Engineer: What surface does this antibody Fv cover?

Analyst: A patch of helices and neighbouring loops on an oxidoreductase from Gammaproteobacteria.

Engineer: The target sequence is: MKLGIIGLGDIAQKAYLPYITQLAGVELVFSTRSSEVMKSLAQQYRISEVCSDYRELLKSGVDAVMIHAATSAHVQLAKFFLEKGVPTFVDKPLADNADDVDVLYELAISKGVPLYVALIAAIFPFTTSM

The starting Fv is: VH: EVQLVESGGGLIQPGGSLRLSCAASGFTFSEYWMSWVRQAPGKGLEWVSVIETGGSTHYADSVKGRFTISRDNSKNTLYLQMSSLRAEDTAVYYCARMDEIGIAYWGQGTMVTVSS VL: DIQMTQSPFTLSASVGDRVTITCRASQSIDYSVNWYQQKPGKAPKLLIYAADSLLSGVPSRFSGSESGTDFTLTISSLQPEDFATYYCQQDRGNTFTFGQGTKVEIK

Structure prediction before any mutation:
Amino acid sequence: MKLGIIGLGDIAQKAYLPYITQLAGVELVFSTRSSEVMKSLAQQYRISEVCSDYRELLKSGVDAVMIHAATSAHVQLAKFFLEKGVPTFVDKPLADNADDVDVLYELAISKGVPLYVALIAAIFPFTTSM
Amino acid sequence: EVQLVESGGGLIQPGGSLRLSCAASGFTFSEYWMSWVRQAPGKGLEWVSVIETGGSTHYADSVKGRFTISRDNSKNTLYLQMSSLRAEDTAVYYCARMDEIGIAYWGQGTMVTVSS
Amino acid sequence: DIQMTQSPFTLSASVGDRVTITCRASQSIDYSVNWYQQKPGKAPKLLIYAADSLLSGVPSRFSGSESGTDFTLTISSLQPEDFATYYCQQDRGNTFTFGQGTKVEIK
């Protein structure tokens, strides 16, 4: 399974990366605009593939994405990946208003694509099936 | 609410120097790349420079070696130090917050006029 | 640097017209194109990100598309508030080149 990670800020580094990098059968693709942060974290976790742009994750052949960017970008990033048929995990909160939350869930349903507002739940489905 | 307020524009002679400032509020300034974008009167938008969260900087070729972008995260302030100014640097200078999805937040701009 | 060649530079149209504006990137940039609207005396406003995704609150008459290195902004039925200048912008990596702009004027 190939999992794209968008946003490599403090929460992602502390709350998610130590756990998801240990999952058997999961290959990570980092995406961040900071080339220095990307190289440092990829070396720390021995990630074989990195992208400087979230849009490149589509060509990398990711099976799903995890969005850890600032909340102001959650809706737009999730919309992009859901529209392209990619299962999408987003840090809570999914959005800062109910209308945007409804739009994203309606999009996920219409595309037949999973949308998770994730911390543990995103990790749990992969670990239990393994 | 996100606010970006530019200041420091004015009239300057060719070869002169000027420092622009952008006061930021309503967001965690240190978490965002910040940019300057300019627009000459009656002309299009031109990206000038960007500063990353880690302090790395990049410049358009037209300003390389003459302009320096910097930030002070303790003051929530972005700077553009301009030197060796030319007539073609005459423009409105916008402060821009660089989001993952483009530039959703712009200041109102400050005018720089380079004329003898 | 990646160059964005925008056309046309000026476009005259009537309310209700379908308007099409194009940008060509000098190299492959995938979905790394944004579209902005600017009215006189105002800062630009982001309309479309990632080539074809509408920003929240942007009317559905706006759409974007990509084919190879060609990117298109379409307004399906032009409204009075749409008379403005439109810019494409590439945001691949750490440089952020704008197209030259397209001024949409009333016929």

Analyst: Numbering runs sequentially along each chain, without an antibody scheme. Structures and outcomes alike come from a model's prediction of the interface, with nothing measured.

Engineer: What does heavy Ala104 to Asp do in CDR-H3?

Analyst: It ranks better and becomes the current lead. Alanine has no stable contact, and aspartate only grazes target Ser72. The benefit may be indirect: heavy Asp99 gains a hydrogen bond to that serine and rests against target Ala73, although light Asp52 loses its salt bridge to target Lys84.

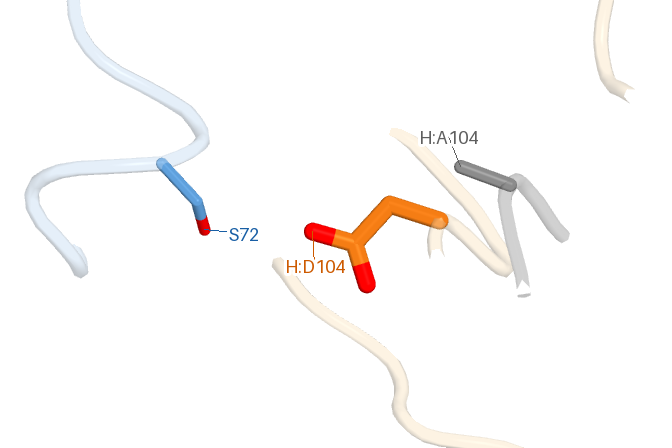
Heavy Ala104 to Asp beside target Ser72, with the old side chain gray, the new orange and the target blue. Only one of the repeated predictions is pictured each time, with dashes for its possible hydrogen bonds; a bond that most other predictions lack is treated as absent in the text.

Engineer: And heavy Asp104 to Ala, with light Asp30 to Gly in CDR-L1?

Analyst: That candidate is predicted to bind far worse. Heavy Asp99 loses its new contacts, and glycine cannot keep the salt bridge to target Lys59. Either loss could matter.

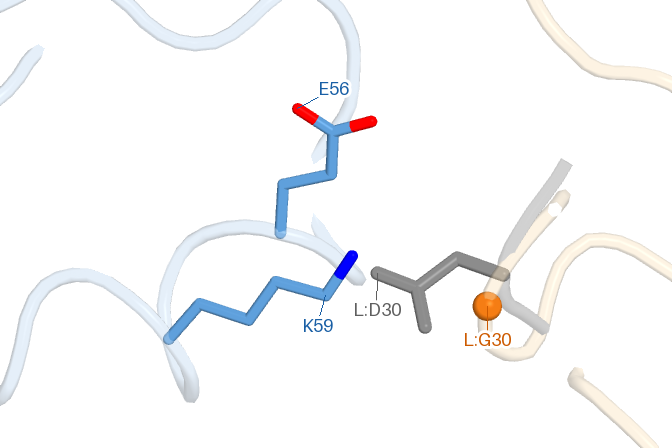
Light Asp30 to Gly, with target Glu56 and Lys59.

Engineer: Light Leu55 to Asp in CDR-L2, with light Arg92 to Lys in CDR-L3?

Analyst: It ranks about level, so the current lead stays. Aspartate trades packing against target Gln76 for a hydrogen bond, while lysine, still positive, preserves the salt bridge to target Glu56.

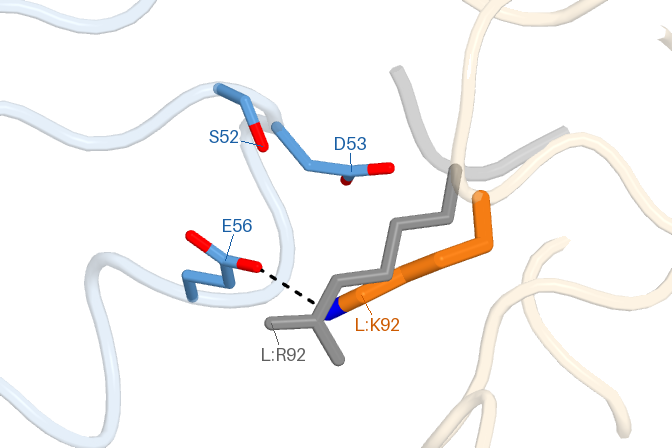
Light Arg92 to Lys, with target Ser52, Asp53 and Glu56.

Engineer: What if light Arg92 to Lys accompanies heavy Glu52 to Asn in CDR-H2?

Analyst: The calculation disfavors that. Glutamate hydrogen-bonds to target Ser34, which the shorter asparagine hardly reaches. Lysine again keeps its bridge, so suspicion falls on the heavy swap.

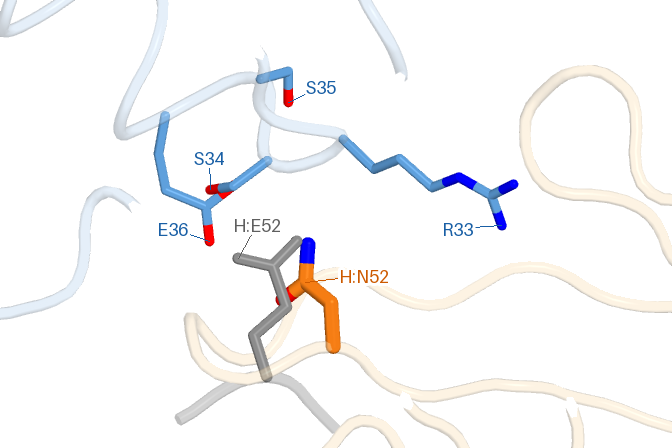
Heavy Glu52 to Asn, with target Arg33 through Glu36.

Engineer: Heavy Ile101 to Asn, in CDR-H3?

Analyst: It ranks worse. Isoleucine nestles among target Tyr54, Ala73, Gln76 and Leu77. Asparagine offers a hydrogen bond to that tyrosine, apparently too little to replace the nonpolar packing.

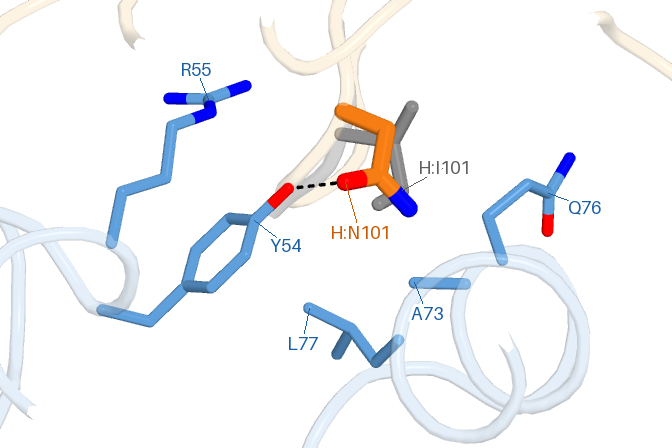
Heavy Ile101 to Asn, with target Tyr54, Ala73, Gln76 and Leu77.

Engineer: Light Ser32 to Ala in CDR-L1, plus light Leu55 to Gly?

Analyst: Predicted binding is essentially unchanged, and neither swap is kept. Serine and alanine both merely brush target Arg55. Glycine gives up packing against target Gln76, perhaps offset by light Asp52 regaining its bridge to target Lys84.

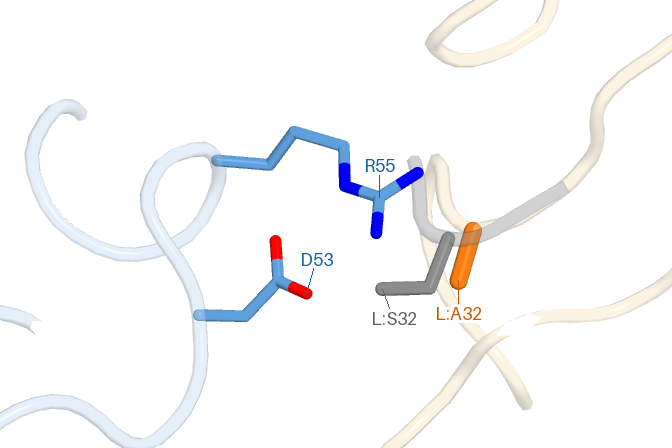
Light Ser32 to Ala, with target Asp53 and Arg55.

Engineer: Light Tyr31 to Leu in CDR-L1, plus light Leu55 to Lys?

Analyst: This pair is favored, and both join the current lead. Leucine loses a backbone hydrogen bond to target Arg55 but lies against both it and target Phe80. Lysine keeps the packing against target Gln76, to which light Ser56 gains hydrogen bonds. A like-charge approach between light Asp91 and target Asp53 also disappears. Neither swap can take sole credit.

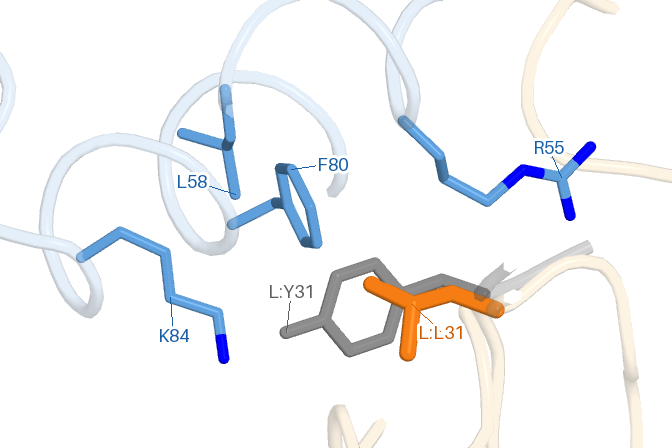
Light Tyr31 to Leu, with target Arg55, Leu58, Phe80 and Lys84.

Engineer: Light Ser53 to Leu, in CDR-L2?

Analyst: It ranks about the same and is left behind. Leucine settles against target Phe80, which serine only skims, so added contact need not bring a gain.

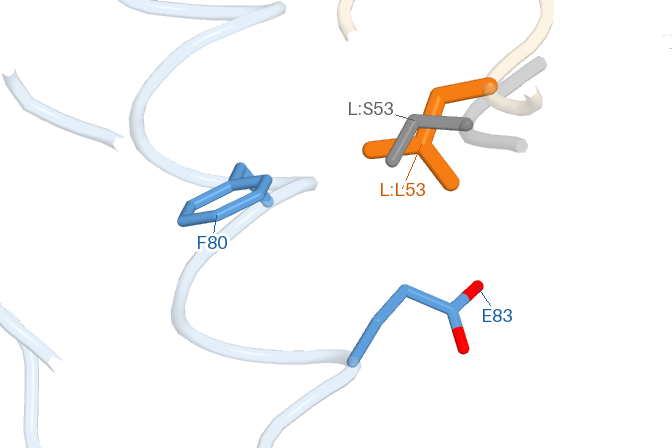
Light Ser53 to Leu, with target Phe80 and Glu83.

Engineer: How about heavy Glu52 to Tyr?

Analyst: It is predicted to bind far worse. The hydrogen bond to target Ser34 goes, and the Fv adopts a different pose, with tyrosine against target Glu56.

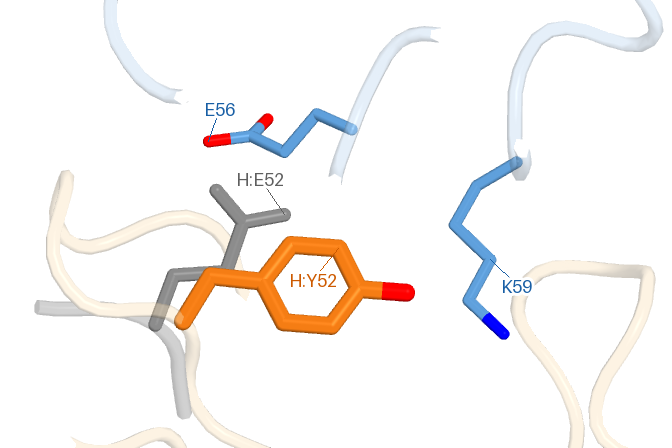
Heavy Glu52 to Tyr near target Glu56 and Lys59, with the old binder laid onto the new pose.

Engineer: And heavy Glu52 to Tyr with its neighbour, heavy Thr53 to Asp?

Analyst: Together they rank better and enter the current lead. Tyrosine leaves target Ser34 for target Arg33, and aromatic rings often suit arginine. Light Asp91 and Gly93 gain backbone hydrogen bonds to that arginine, while heavy Glu100 loses one and meets target Leu77. Adding heavy Asp53 thus reverses the tyrosine's outcome, yet neither residue there holds a target contact. It may influence the loop's shape, but the contacts do not show how.

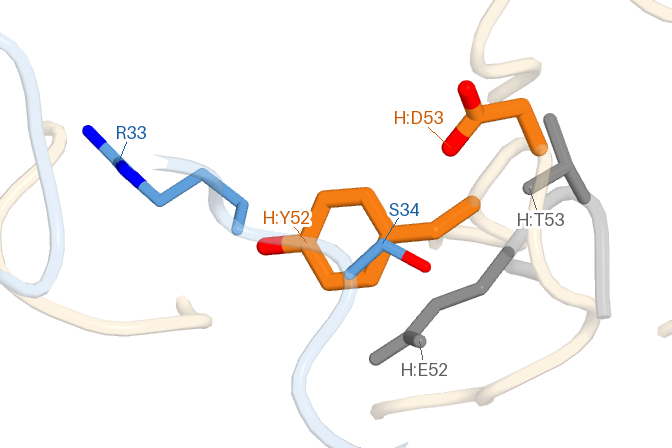
Heavy Glu52 to Tyr and heavy Thr53 to Asp, with target Arg33 and Ser34.

Engineer: Heavy Glu100 to Thr in CDR-H3, with light Ala50 to Trp in CDR-L2?

Analyst: The calculation strongly disfavors it. In the current lead, glutamate rests on target Leu77 and alanine fits against target Arg55 and Phe80. Tryptophan may be too bulky, but the candidate cannot be placed reliably, so its contacts are unknown.

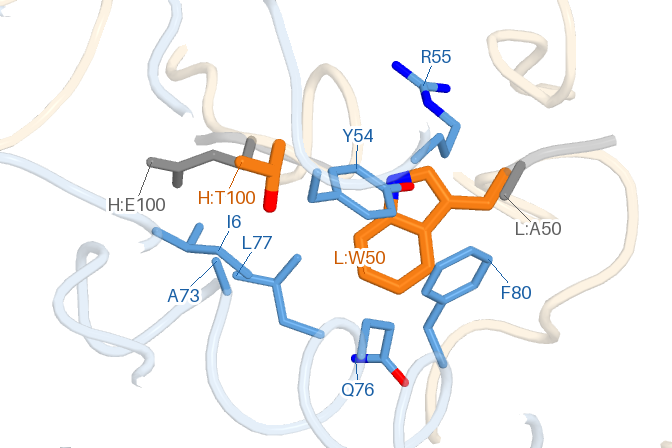
Heavy Glu100 to Thr and light Ala50 to Trp, laid onto the earlier pose near target Arg55, Leu77 and Phe80.

Engineer: Heavy Glu100 to Asn with heavy Ile101 to Leu?

Analyst: That ranks far worse, again without a trustworthy pose. Both original residues touch target Leu77, so reshaping them together may spoil the fit of CDR-H3.

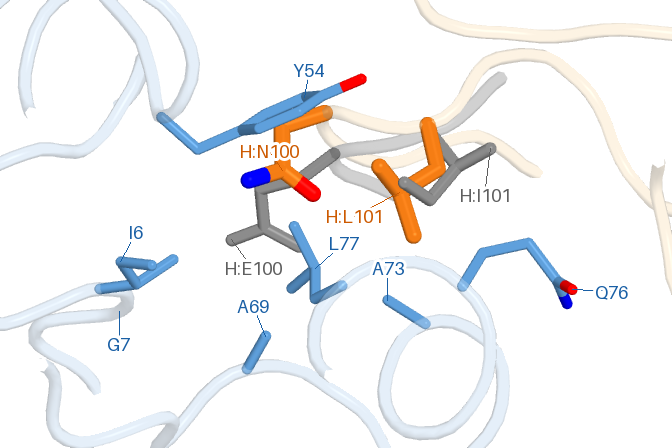
Heavy Glu100 to Asn and heavy Ile101 to Leu, laid onto the earlier pose near target Tyr54, Ala73 and Leu77.

Engineer: What about heavy Tyr52 to Glu with light Lys55 to Leu?

Analyst: This double reversion is predicted to bind worse. Leucine still lies against target Gln76, and glutamate recovers target Ser34. However, target Arg33 loses the ring and its bonds to light Asp91 and Gly93, a plausible cost despite a new bond to heavy Asp99.

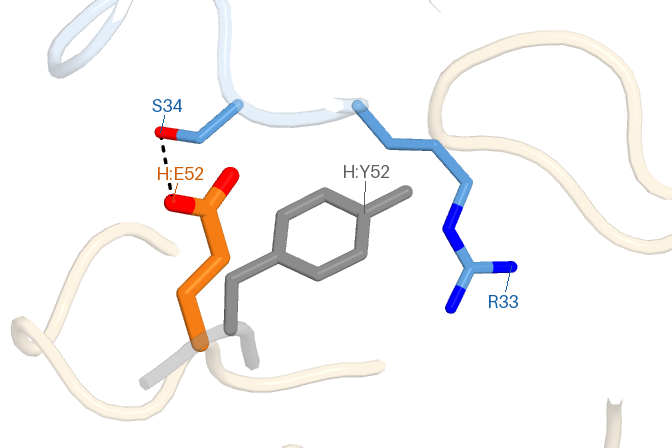
Heavy Tyr52 to Glu, with target Arg33 and Ser34.

Engineer: Light Val33 to Arg in CDR-L1, with light Asp91 to Glu in CDR-L3?

Analyst: The pair ranks worse. Arginine, like valine, scarcely reaches target Arg55. The longer glutamate moves its salt bridge from target Arg55 to target Arg33, while light Arg92 loses its bridge and light Gly93 its backbone bond. Acid length may matter here.

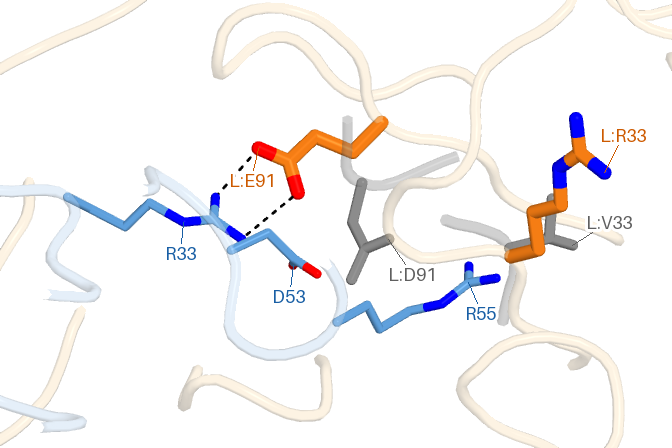
Light Asp91 to Glu and light Val33 to Arg, with target Arg33, Asp53 and Arg55.

Engineer: Light Tyr49 to Gln in the framework, with light Gly93 to Asp in CDR-L3?

Analyst: It is disfavored. Glutamine keeps tyrosine's contacts with target Gln76 and adds a hydrogen bond, and aspartate retains the backbone bond to target Arg33. The contacts leave this result unexplained.

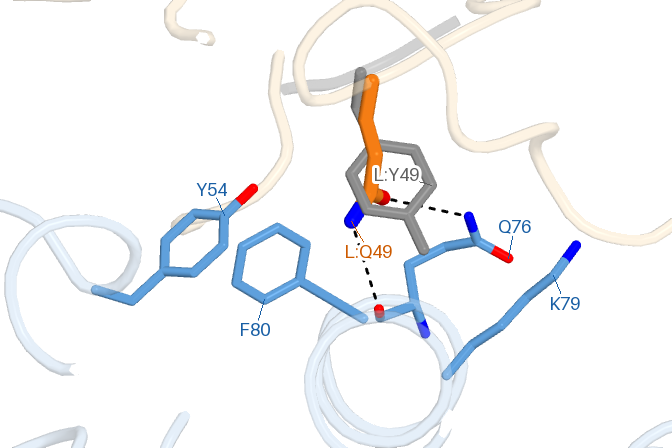
Light Tyr49 to Gln, with target Tyr54, Gln76, Lys79 and Phe80.

Engineer: Heavy Tyr52 to Asp with heavy Glu100 to Tyr?

Analyst: Predicted binding is far worse. The new tyrosine reaches beyond target Leu77 to target Ile6, Arg33, Tyr54 and Ala69. But aspartate loses the old ring's contact with target Arg33, and heavy Asp99 loses its hydrogen bonds to target Ser72 and Ala73. Those losses may outweigh the extra packing.

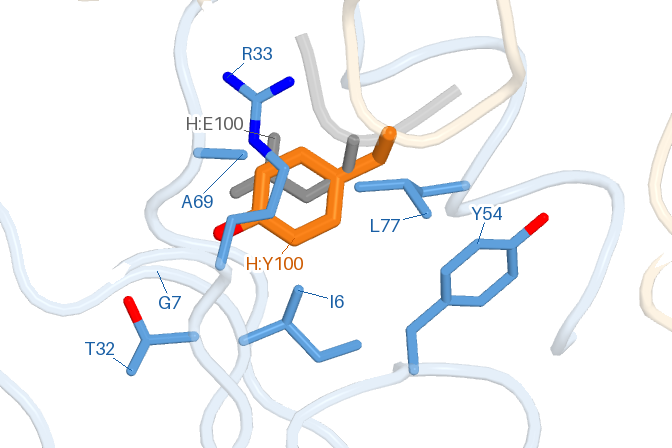
Heavy Glu100 to Tyr, with target Ile6, Arg33, Tyr54, Ala69 and Leu77.

Engineer: Which design ranks best overall?

Analyst: The one carrying heavy Glu52 to Tyr, Thr53 to Asp and Ala104 to Asp, with light Tyr31 to Leu and Leu55 to Lys. It ranks far better than the start, and its interface is confidently predicted.

Its sequence is: VH: EVQLVESGGGLIQPGGSLRLSCAASGFTFSEYWMSWVRQAPGKGLEWVSVIYDGGSTHYADSVKGRFTISRDNSKNTLYLQMSSLRAEDTAVYYCARMDEIGIDYWGQGTMVTVSS VL: DIQMTQSPFTLSASVGDRVTITCRASQSIDLSVNWYQQKPGKAPKLLIYAADSLKSGVPSRFSGSESGTDFTLTISSLQPEDFATYYCQQDRGNTFTFGQGTKVEIK

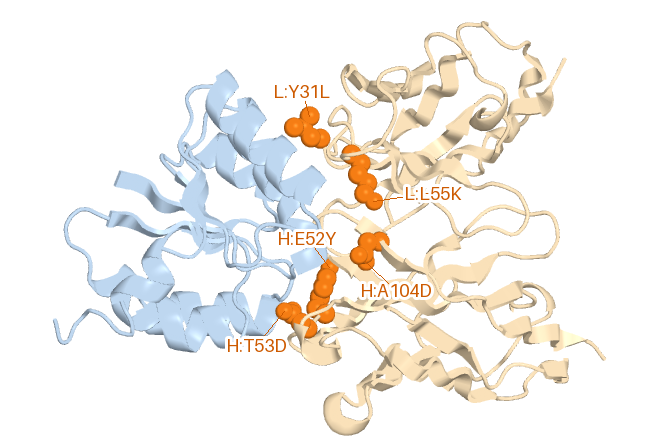
The whole final complex, with the target pale blue, the binder pale orange and side chains that differ from the start as orange spheres.

Engineer: So what does this target want from a binder?

Analyst: The predictions favor nonpolar heavy Ile101 against target Tyr54, Ala73, Gln76 and Leu77, with heavy Glu100 alongside and heavy Asp99 hydrogen-bonding to target Ser72 and Ala73, apparently helped by heavy Asp104. At target Arg33 they favor backbone bonds from light Asp91 and Gly93, plus aromatic heavy Tyr52, provided heavy Asp53 accompanies it.

The favored design also matches charges: light Asp30 with target Lys59, light Asp91 with target Arg55, and a positive residue at light 92 with target Glu56. Light Tyr49 covers target Gln76, and small light Ala50 sits against target Phe80. Light Leu31 and Lys55 are favored as a pair.

The predictions argue against asparagine at heavy 101 and, less certainly because those swaps come in pairs, against replacing heavy Glu100, enlarging light Ala50, lengthening light Asp91 or removing the charge of light Asp30.